The surface covered by the binder was largely helical, with exposed leucine and valine side chains bordered by charged and polar residues, and with loops contributing a glycine, a tryptophan and a proline. It belonged to a methylated-DNA--protein-cysteine methyltransferase from Pseudomonadota, possibly represented here by a single domain.

The target sequence was: MKDSNELHRQILEVIALIPYGKVATYGQIAKLAGIPKHARLVGYVLKHLDQESSIPWHRVINSQGKISVIRINEKGENIQKQLLADEGIYVLNNKINLKVFSWIP

The binder was a nanobody of 121 residues, numbered sequentially and not by an antibody scheme, which began as: QWQLVESGGGLVQAGGSLRLSCTASGFGDRILAYAWYRQTAGNEREWVAFILRKGGGSYAKSVKGRFTISRDNAKNTVYLQMNSLKPEDTAVYYCATFAYNPRRGVVDQYWGQGTPVTVSS

A model of the two together, with the target as the first chain:
């Protein structure tokens, strides 16, 4: 049985594998990490990520293709949207076209 | 320059077993994970199994309990043990690595050429 530190590390290692220009859902990350029924743990790990982390948290989205509103800069702009746009991933009405941008591991 | 070479495919009767291997060269110690995919003619490539370099395996529902992914990190080799094979498992099987690409500063996915597996009834 994995302890929580091992599960958190494995979740982060899976997220680190998401290619530039692609996205993955919380459920997909949980599945690849071997805990498919625990997608909420993925969210927990990402909420507690250090601001200086190089983990591509911005490439993780929900199952409806929607981005998170948690990380907002001082001007009220969504940081995830900006990071995705830098990779050519277009967010329209807070939604990403999963058929185009989904990572199929 | 890198290379991924799959082997171990072939023809097998339903209920039988095969062991696929995939040896990665040219990556040094930059490999972070391995995966197996499969593809039938006219269909999209389907994920089969995934393993972190330092972790256990995960599996698609269709193969869980029958297939086992493993690796030998010293040889940069990933394996897929396929037991209780069914005709529906007939496909070309591809290995993939997820490895750090120092030229681009990111993790990239690299693909093998594929090895055919045919399961006859």
């Amino acid at each position: 049985m994995k302890d929580s530190n091992e599960l958190h590390r494995q979740i982060l290692e899976v997220i680190a594998l998401i290619p530039y220009g692609k996205v993955a859902t919380y459920g997909q990350i949980a599945k690849l990490a071997g805990i498919p029924k625990h997608a909420r743990l993925v969210g927990y790990v990402l909420k507690h990520l250090d601001q200086e982390s190089s983990i591509p948290w911005h490439r993780v989205i929900n199952s409806q293709g929607k981005i998170s509103v948690i990380r907002i800069n001082e001007k009220g702009e969504n940081i995830q949207k900006q990071l995705l746009a830098d990779e050519g991933i277009y967010v329209l009405n807070n939604k990403i076209n999963l058929k185009v941008f989904s990572w199929i591991p | 320059q890198w290379q991924l070479v799959e082997s171990g495919g072939g023809l097998v009767q339903a209920g039988g077993s095969l062991r696929l291997s995939c040896t990665a060269s040219g990556f040094g110690d930059r490999i972070l994970a391995y995966a197996w995919y499969r593809q039938t003619a006219g269909n999209e490539r389907e994920w089969v199994a995934f393993i972190l370099r330092k972790g256990g395996g995960s599996y698609a529902k269709s193969v869980k309990g029958r297939f086992t992914i493993s690796r030998d990190n010293a040889k940069n080799t990933v394996y897929l043990q396929m037991n209780s094979l069914k005709p529906e498992d007939t496909a070309v099987y591809y290995c993939a690595t997820f490895a750090y690409n120092p030229r681009r500063g990111v993790v990239d996915q690299y693909w093998g050429q594929g090895t055919p597996v045919t399961v006859s009834s």

All structures and outcomes came from computational prediction, and none was confirmed by experiment. Each candidate was made from, and compared with, the best design up to that point, called the baseline.

The first candidate, S58I in CDR2, was predicted to destabilize the complex. The binder's Ser58 had rested against the target's Leu32 and hydrogen-bonded to its backbone. Isoleucine is bulkier and has no hydroxyl, either of which may have mattered, but the variant could not be placed reliably on the target.

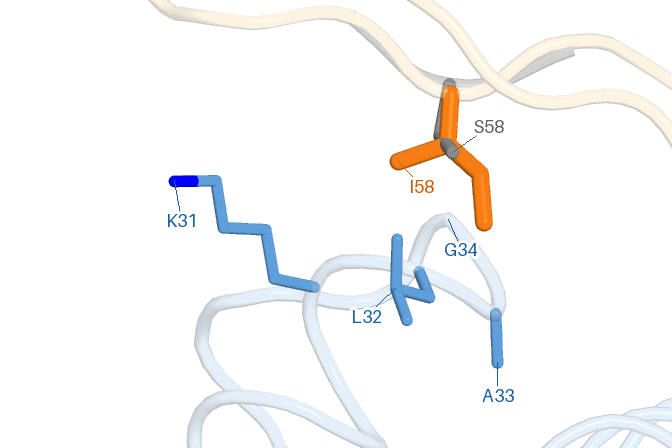
S58I laid onto the baseline pose, with the old side chain in gray, the new one in orange and target residues Lys31, Leu32, Ala33 and Gly34 in blue. Throughout, dashed lines are the polar contacts of just the one model drawn; only those that persist from model to model count as bonds in the text.

Pairing L32F in CDR1 with S58G lowered predicted affinity. The binder's Leu32 had packed against the target's Leu17, a contact that a rigid ring might fit less well, while glycine removed the side chain of Ser58 altogether. No dependable pose emerged, and the two effects could not be separated.

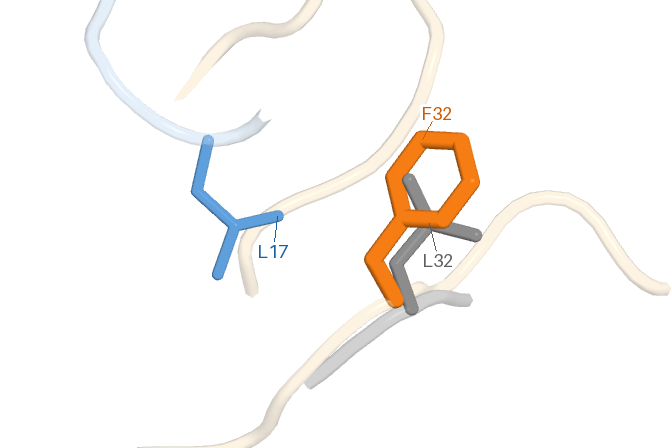
L32F laid onto the baseline pose, beside the target's Leu17.

With L52N and S58Y, predicted binding was reduced. Leu52 in CDR2 had lain across Gln10, Glu13 and Val14 on one face of a target helix. Asparagine offers that face less nonpolar surface, and tyrosine needs far more room than serine, although the uncertain placement of this candidate left both explanations tentative.

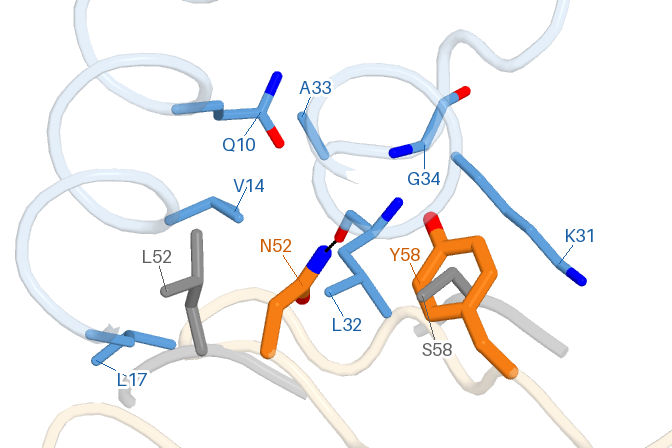
L52N and S58Y among target residues including Gln10, Val14, Lys31 and Leu32.

F50Y together with L52E also gave a lower predicted affinity. The binder's Phe50 had spanned the target's Leu17 and Leu32. Burying a hydroxyl there could be costly, as could bringing a glutamate close to the target's Glu13, but the modelled complex was too uncertain to show either.

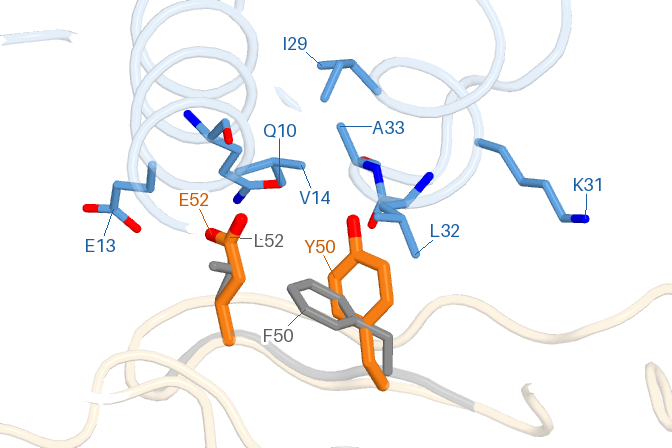
F50Y and L52E laid onto the baseline pose, near target residues including Gln10, Glu13, Val14 and Leu32.

The CDR2 substitution K54R was predicted to stabilize the complex greatly. Lysine had made only a backbone hydrogen bond to the target's Arg9. Arginine kept that bond, packed against Arg9 and formed a salt bridge with the target's Glu13. Its flat guanidinium group can lie against another arginine while pairing with a carboxylate, and together these contacts apparently outweighed the nearby like charge. This candidate became the baseline.

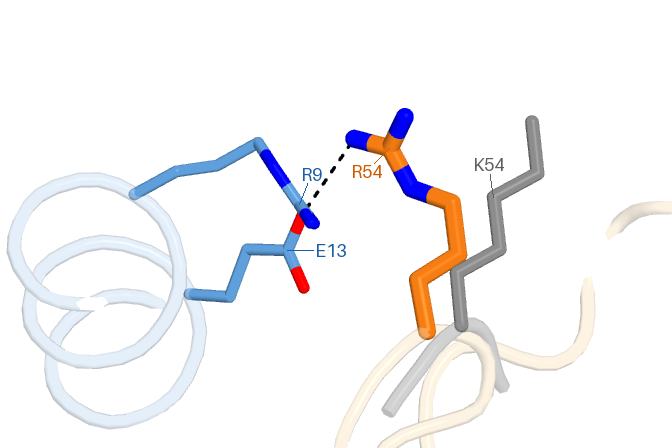
K54R with the target's Arg9 and Glu13.

Predicted binding was sharply reduced by L52I with R54I. Isoleucine at binder position 54 could not reproduce the polar side-chain contact with the target's Glu13, and at position 52 it moved the branch point closer to the backbone, perhaps spoiling the fit against the helix. Without a trustworthy pose, neither could be singled out.

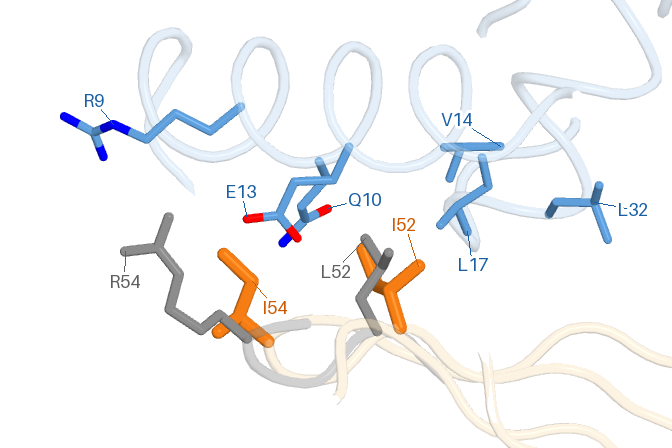
L52I and R54I with target residues including Arg9, Gln10, Glu13 and Val14.

G57P and Y59E, both in CDR2, raised predicted affinity and were carried forward. Before and after, position 57 only grazed the target's Gly34 and position 59 its Lys31, so the contacts did not explain the gain. Proline may have stiffened the loop, or glutamate may have been attracted to the lysine from a distance.

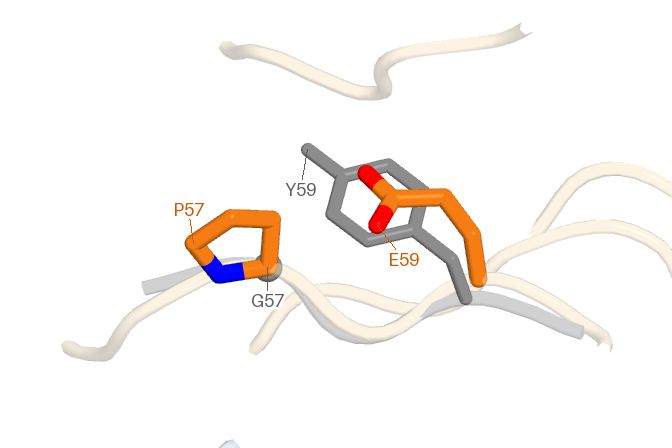
G57P and Y59E, with no target residue close enough to be drawn.

A candidate combining S58T with F98W in CDR3 left predicted binding essentially unchanged and was not retained. In this baseline the binder's Ser58 hydrogen-bonded to the backbone of the target's Lys31, and threonine preserved that bond while shifting its packing from the target's Leu32 to Lys31. Tryptophan kept the contact that Phe98 had made with the target's Leu17 but not that with Trp103, and the framework residue Trp47 parted from the target's Leu32.

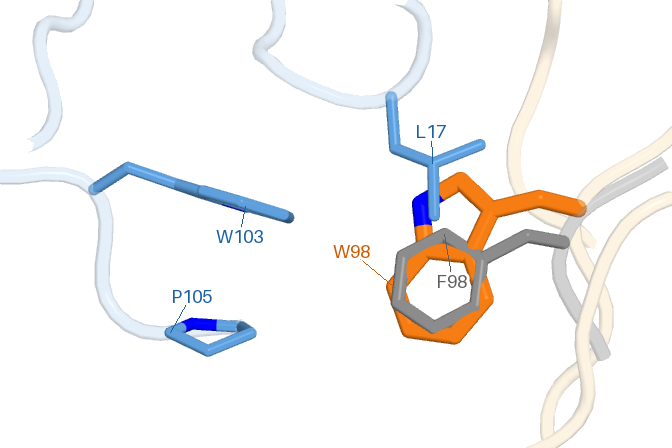
F98W with the target's Leu17, Trp103 and Pro105.

F50M with S58G was predicted to destabilize the complex severely. A flexible chain replaced the ring that had covered the target's Leu17 and Leu32, and the serine side chain beside Lys31 and Leu32 was lost. Either change could have loosened this patch, but the new contacts could not be assigned.

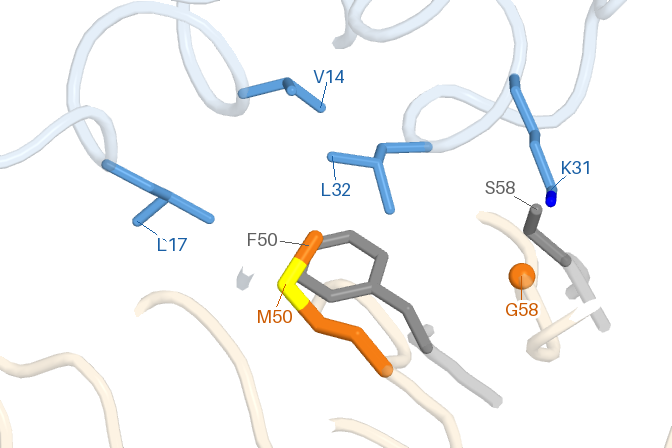
F50M and S58G with the target's Val14, Leu17, Lys31 and Leu32.

When F98W was combined with V107P, predicted binding improved, and both entered the baseline. Val107 in CDR3 had scarcely reached the target's Leu17, whereas proline packed against it alongside Trp98. Position 98 again gave up the target's Trp103, and the binder's Trp47 lost its contact with Pro105. Fuller burial of Leu17 or a more rigid CDR3 may have compensated, although proline was never tested alone.

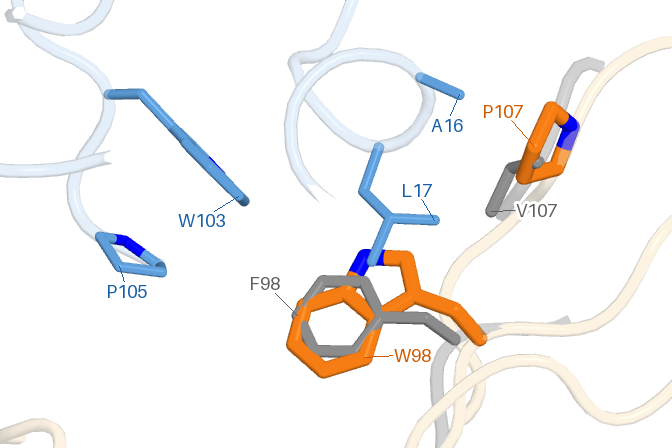
F98W and V107P with the target's Ala16, Leu17, Trp103 and Pro105.

G56P made no appreciable difference to predicted affinity, so the baseline stood. The CDR2 glycine had brushed the target's Gln10, and proline added only glancing contacts with Ala33 and Gly34. The salt bridge from the binder's Arg54 to Glu13 disappeared, which suggested that this bridge was not indispensable.

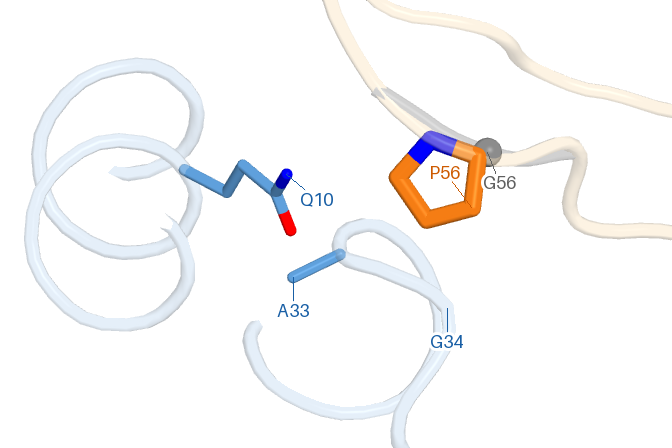
G56P with the target's Gln10, Ala33 and Gly34.

The candidate carrying F50V and R54S had a much lower predicted affinity. Valine was probably too short to span the target's Leu17 and Leu32 as phenylalanine had, and serine could not form a salt bridge with Glu13. The prediction gave no reliable arrangement in which to weigh these losses.

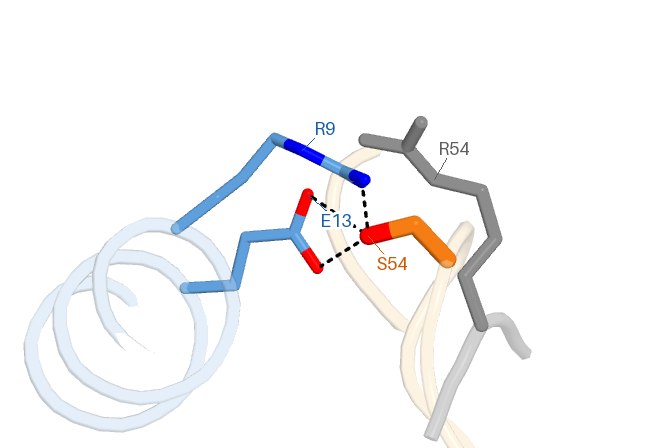
R54S with the target's Arg9 and Glu13.

R54S alone left predicted binding about the same, and arginine was kept. Serine exchanged the contacts with the target's Arg9 for a backbone hydrogen bond to Gln10, and the salt bridge for a hydrogen bond to Glu13. A small polar residue could evidently serve here, which pointed to F50V as the main liability in the preceding candidate.

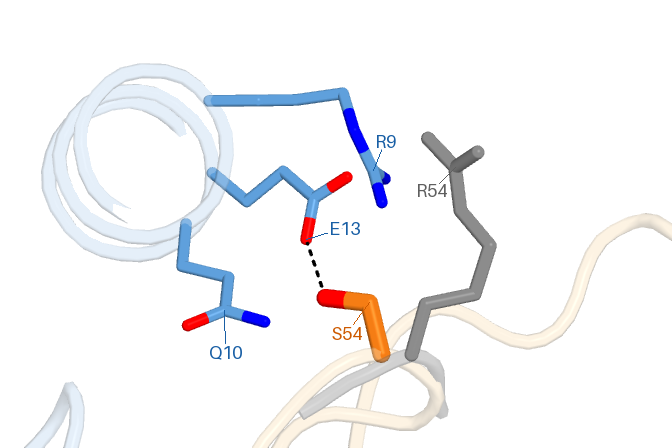
R54S with the target's Arg9, Gln10 and Glu13.

W98Y was predicted neither to stabilize nor to destabilize the complex noticeably, and was not adopted. Tyrosine maintained the packing on the target's Leu17 and also reached Trp103 and Pro105, while the binder's Trp47 regained Pro105. These additions brought no net benefit, suggesting that covering Leu17 was the more important role of this aromatic position.

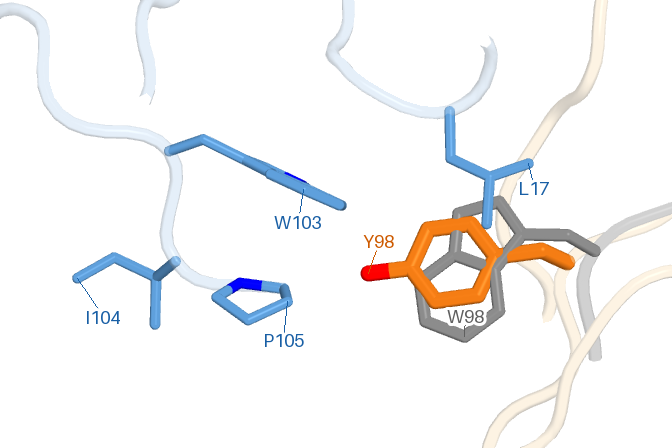
W98Y with the target's Leu17, Trp103, Ile104 and Pro105.

Together, R54Y and E59K greatly reduced predicted binding. Tyrosine retained the backbone hydrogen bond to the target's Arg9 but neither packed against it nor engaged Glu13. Lysine at binder position 59 stayed at the fringe of the target's Lys31, now with a like charge. Lost contacts and repulsion were both plausible causes.

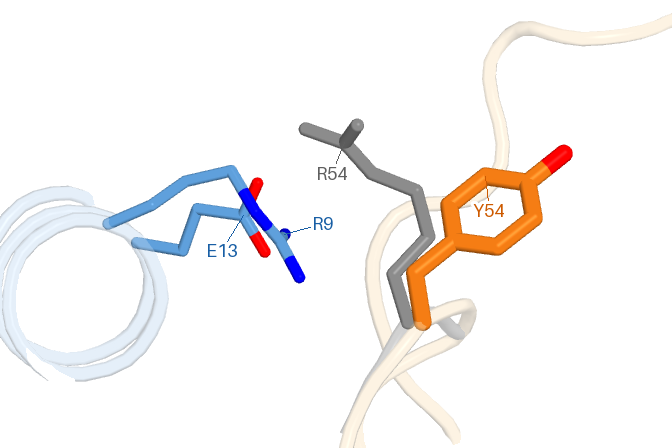
R54Y with the target's Arg9 and Glu13.

Predicted affinity was far lower with L32F and R54T. Phenylalanine still packed against the target's Leu17, and threonine made the same kinds of hydrogen bond to Gln10 and Glu13 as the tolerated serine, so the contacts offered no clear explanation. L32F had now appeared in two unfavorable pairs, making the larger ring suspect, but a cost from the branching of threonine could not be excluded.

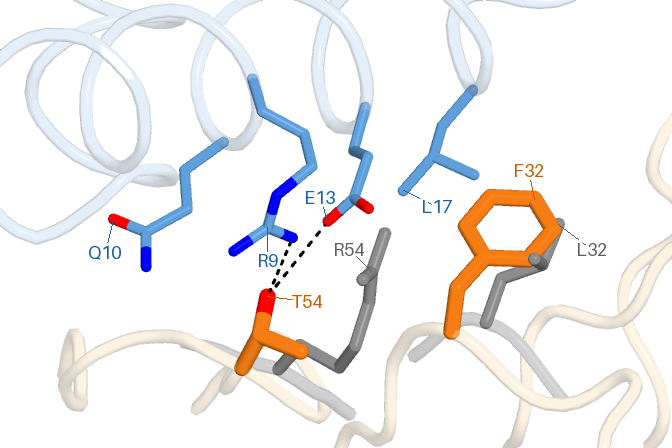
L32F and R54T with the target's Arg9, Gln10, Glu13 and Leu17.

The single substitution L52Y was predicted to destabilize the complex strongly. Tyrosine kept the leucine's contacts with the target's Gln10, Glu13 and Val14, reached Ala33 and hydrogen-bonded to Glu13, but the nanobody shifted. Its Trp47 left the target's Lys31 and Leu32 for Ile104 and Pro105, its Phe50 also met Pro105, and its Arg54 lost the backbone bond to Arg9. The ring seemed too large for the site, gaining local contacts at the expense of the wider fit.

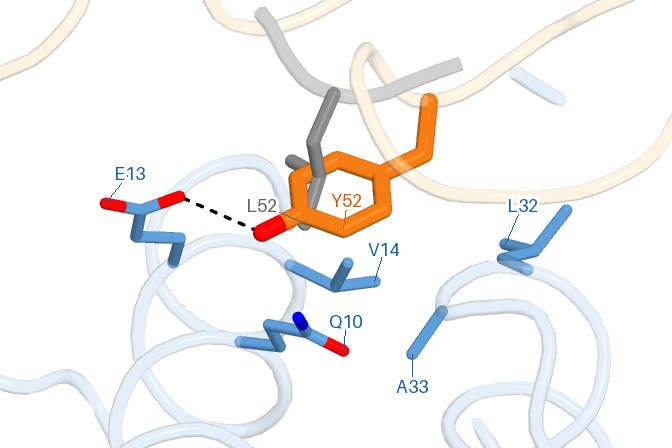
L52Y with the target's Gln10, Glu13, Val14, Leu32 and Ala33.

For F50I with L52Q, predicted binding was much reduced. The pair removed the aromatic ring from the target's Leu17 and Leu32 and put an amide where leucine had met Val14. Poorer hydrophobic packing was a likely cause, though the binder's position was left unresolved.

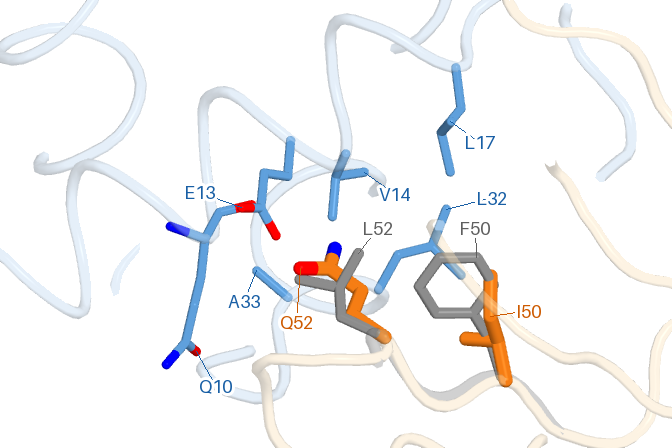
F50I and L52Q laid onto the baseline pose, near target residues including Glu13, Val14, Leu17 and Leu32.

With G56T, predicted affinity was comparable to that of the baseline, which was retained. Where glycine had only skimmed the target's Gln10, threonine hydrogen-bonded to Lys2 and Gln10, added a backbone bond to Gln10 and packed against Gly34. Meanwhile, the binder's Arg54 ceased to pack on Arg9. That loss, or the cost of displacing water from polar groups, may have offset the new bonds.

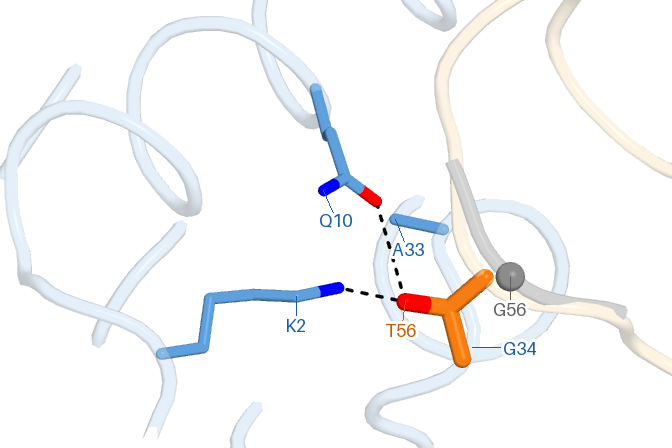
G56T with the target's Lys2, Gln10, Ala33 and Gly34.

The best design overall carried K54R, G57P, Y59E, F98W and V107P. Its interface was modelled with confidence, and its predicted affinity was far higher than that of the starting nanobody.

Its sequence was: QWQLVESGGGLVQAGGSLRLSCTASGFGDRILAYAWYRQTAGNEREWVAFILRRGGPSEAKSVKGRFTISRDNAKNTVYLQMNSLKPEDTAVYYCATWAYNPRRGVPDQYWGQGTPVTVSS

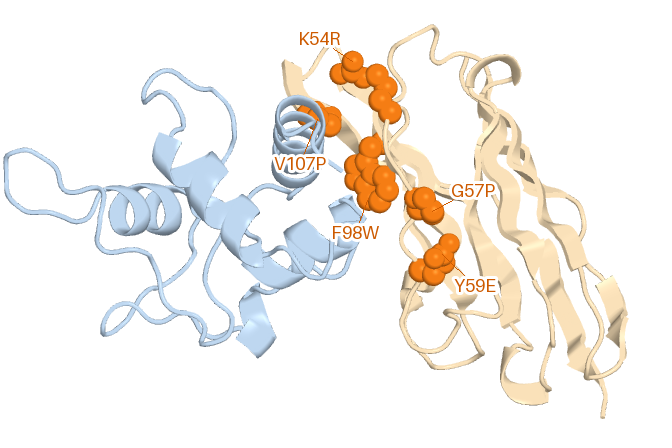
The whole final complex, with the target in pale blue, the binder in pale orange and the side chains that differ from the start as orange spheres.

Taken together, the predictions favored a binder that covered the target's Leu17 and Leu32 with closely fitting nonpolar side chains. The binder's Leu32, Phe50, Trp98 and Pro107 surrounded Leu17, while its Trp47, Phe50 and Ser58 covered the target's Leu32, and the framework Tyr37 packed on the target's Pro105 and hydrogen-bonded to its backbone. The preferred binder residues were phenylalanine at position 50, leucine at 32 and 52, and tryptophan or tyrosine at 98. Around this core, the predictions favored a small hydroxyl-bearing residue at 58 and arginine or serine at 54, within reach of the target's Glu13. Prolines at 57 and 107 and glutamate at 59 were supported only as members of pairs.

The clearest things to avoid were a bulky ring at binder position 52 and a short aliphatic side chain at 50, followed by isoleucine at 58. Paired substitutions cast less certain doubt on polar residues at 52, glycine or tyrosine at 58 and phenylalanine at 32. Extra contacts at the rim, from positions 56 or 98, did not by themselves raise predicted affinity.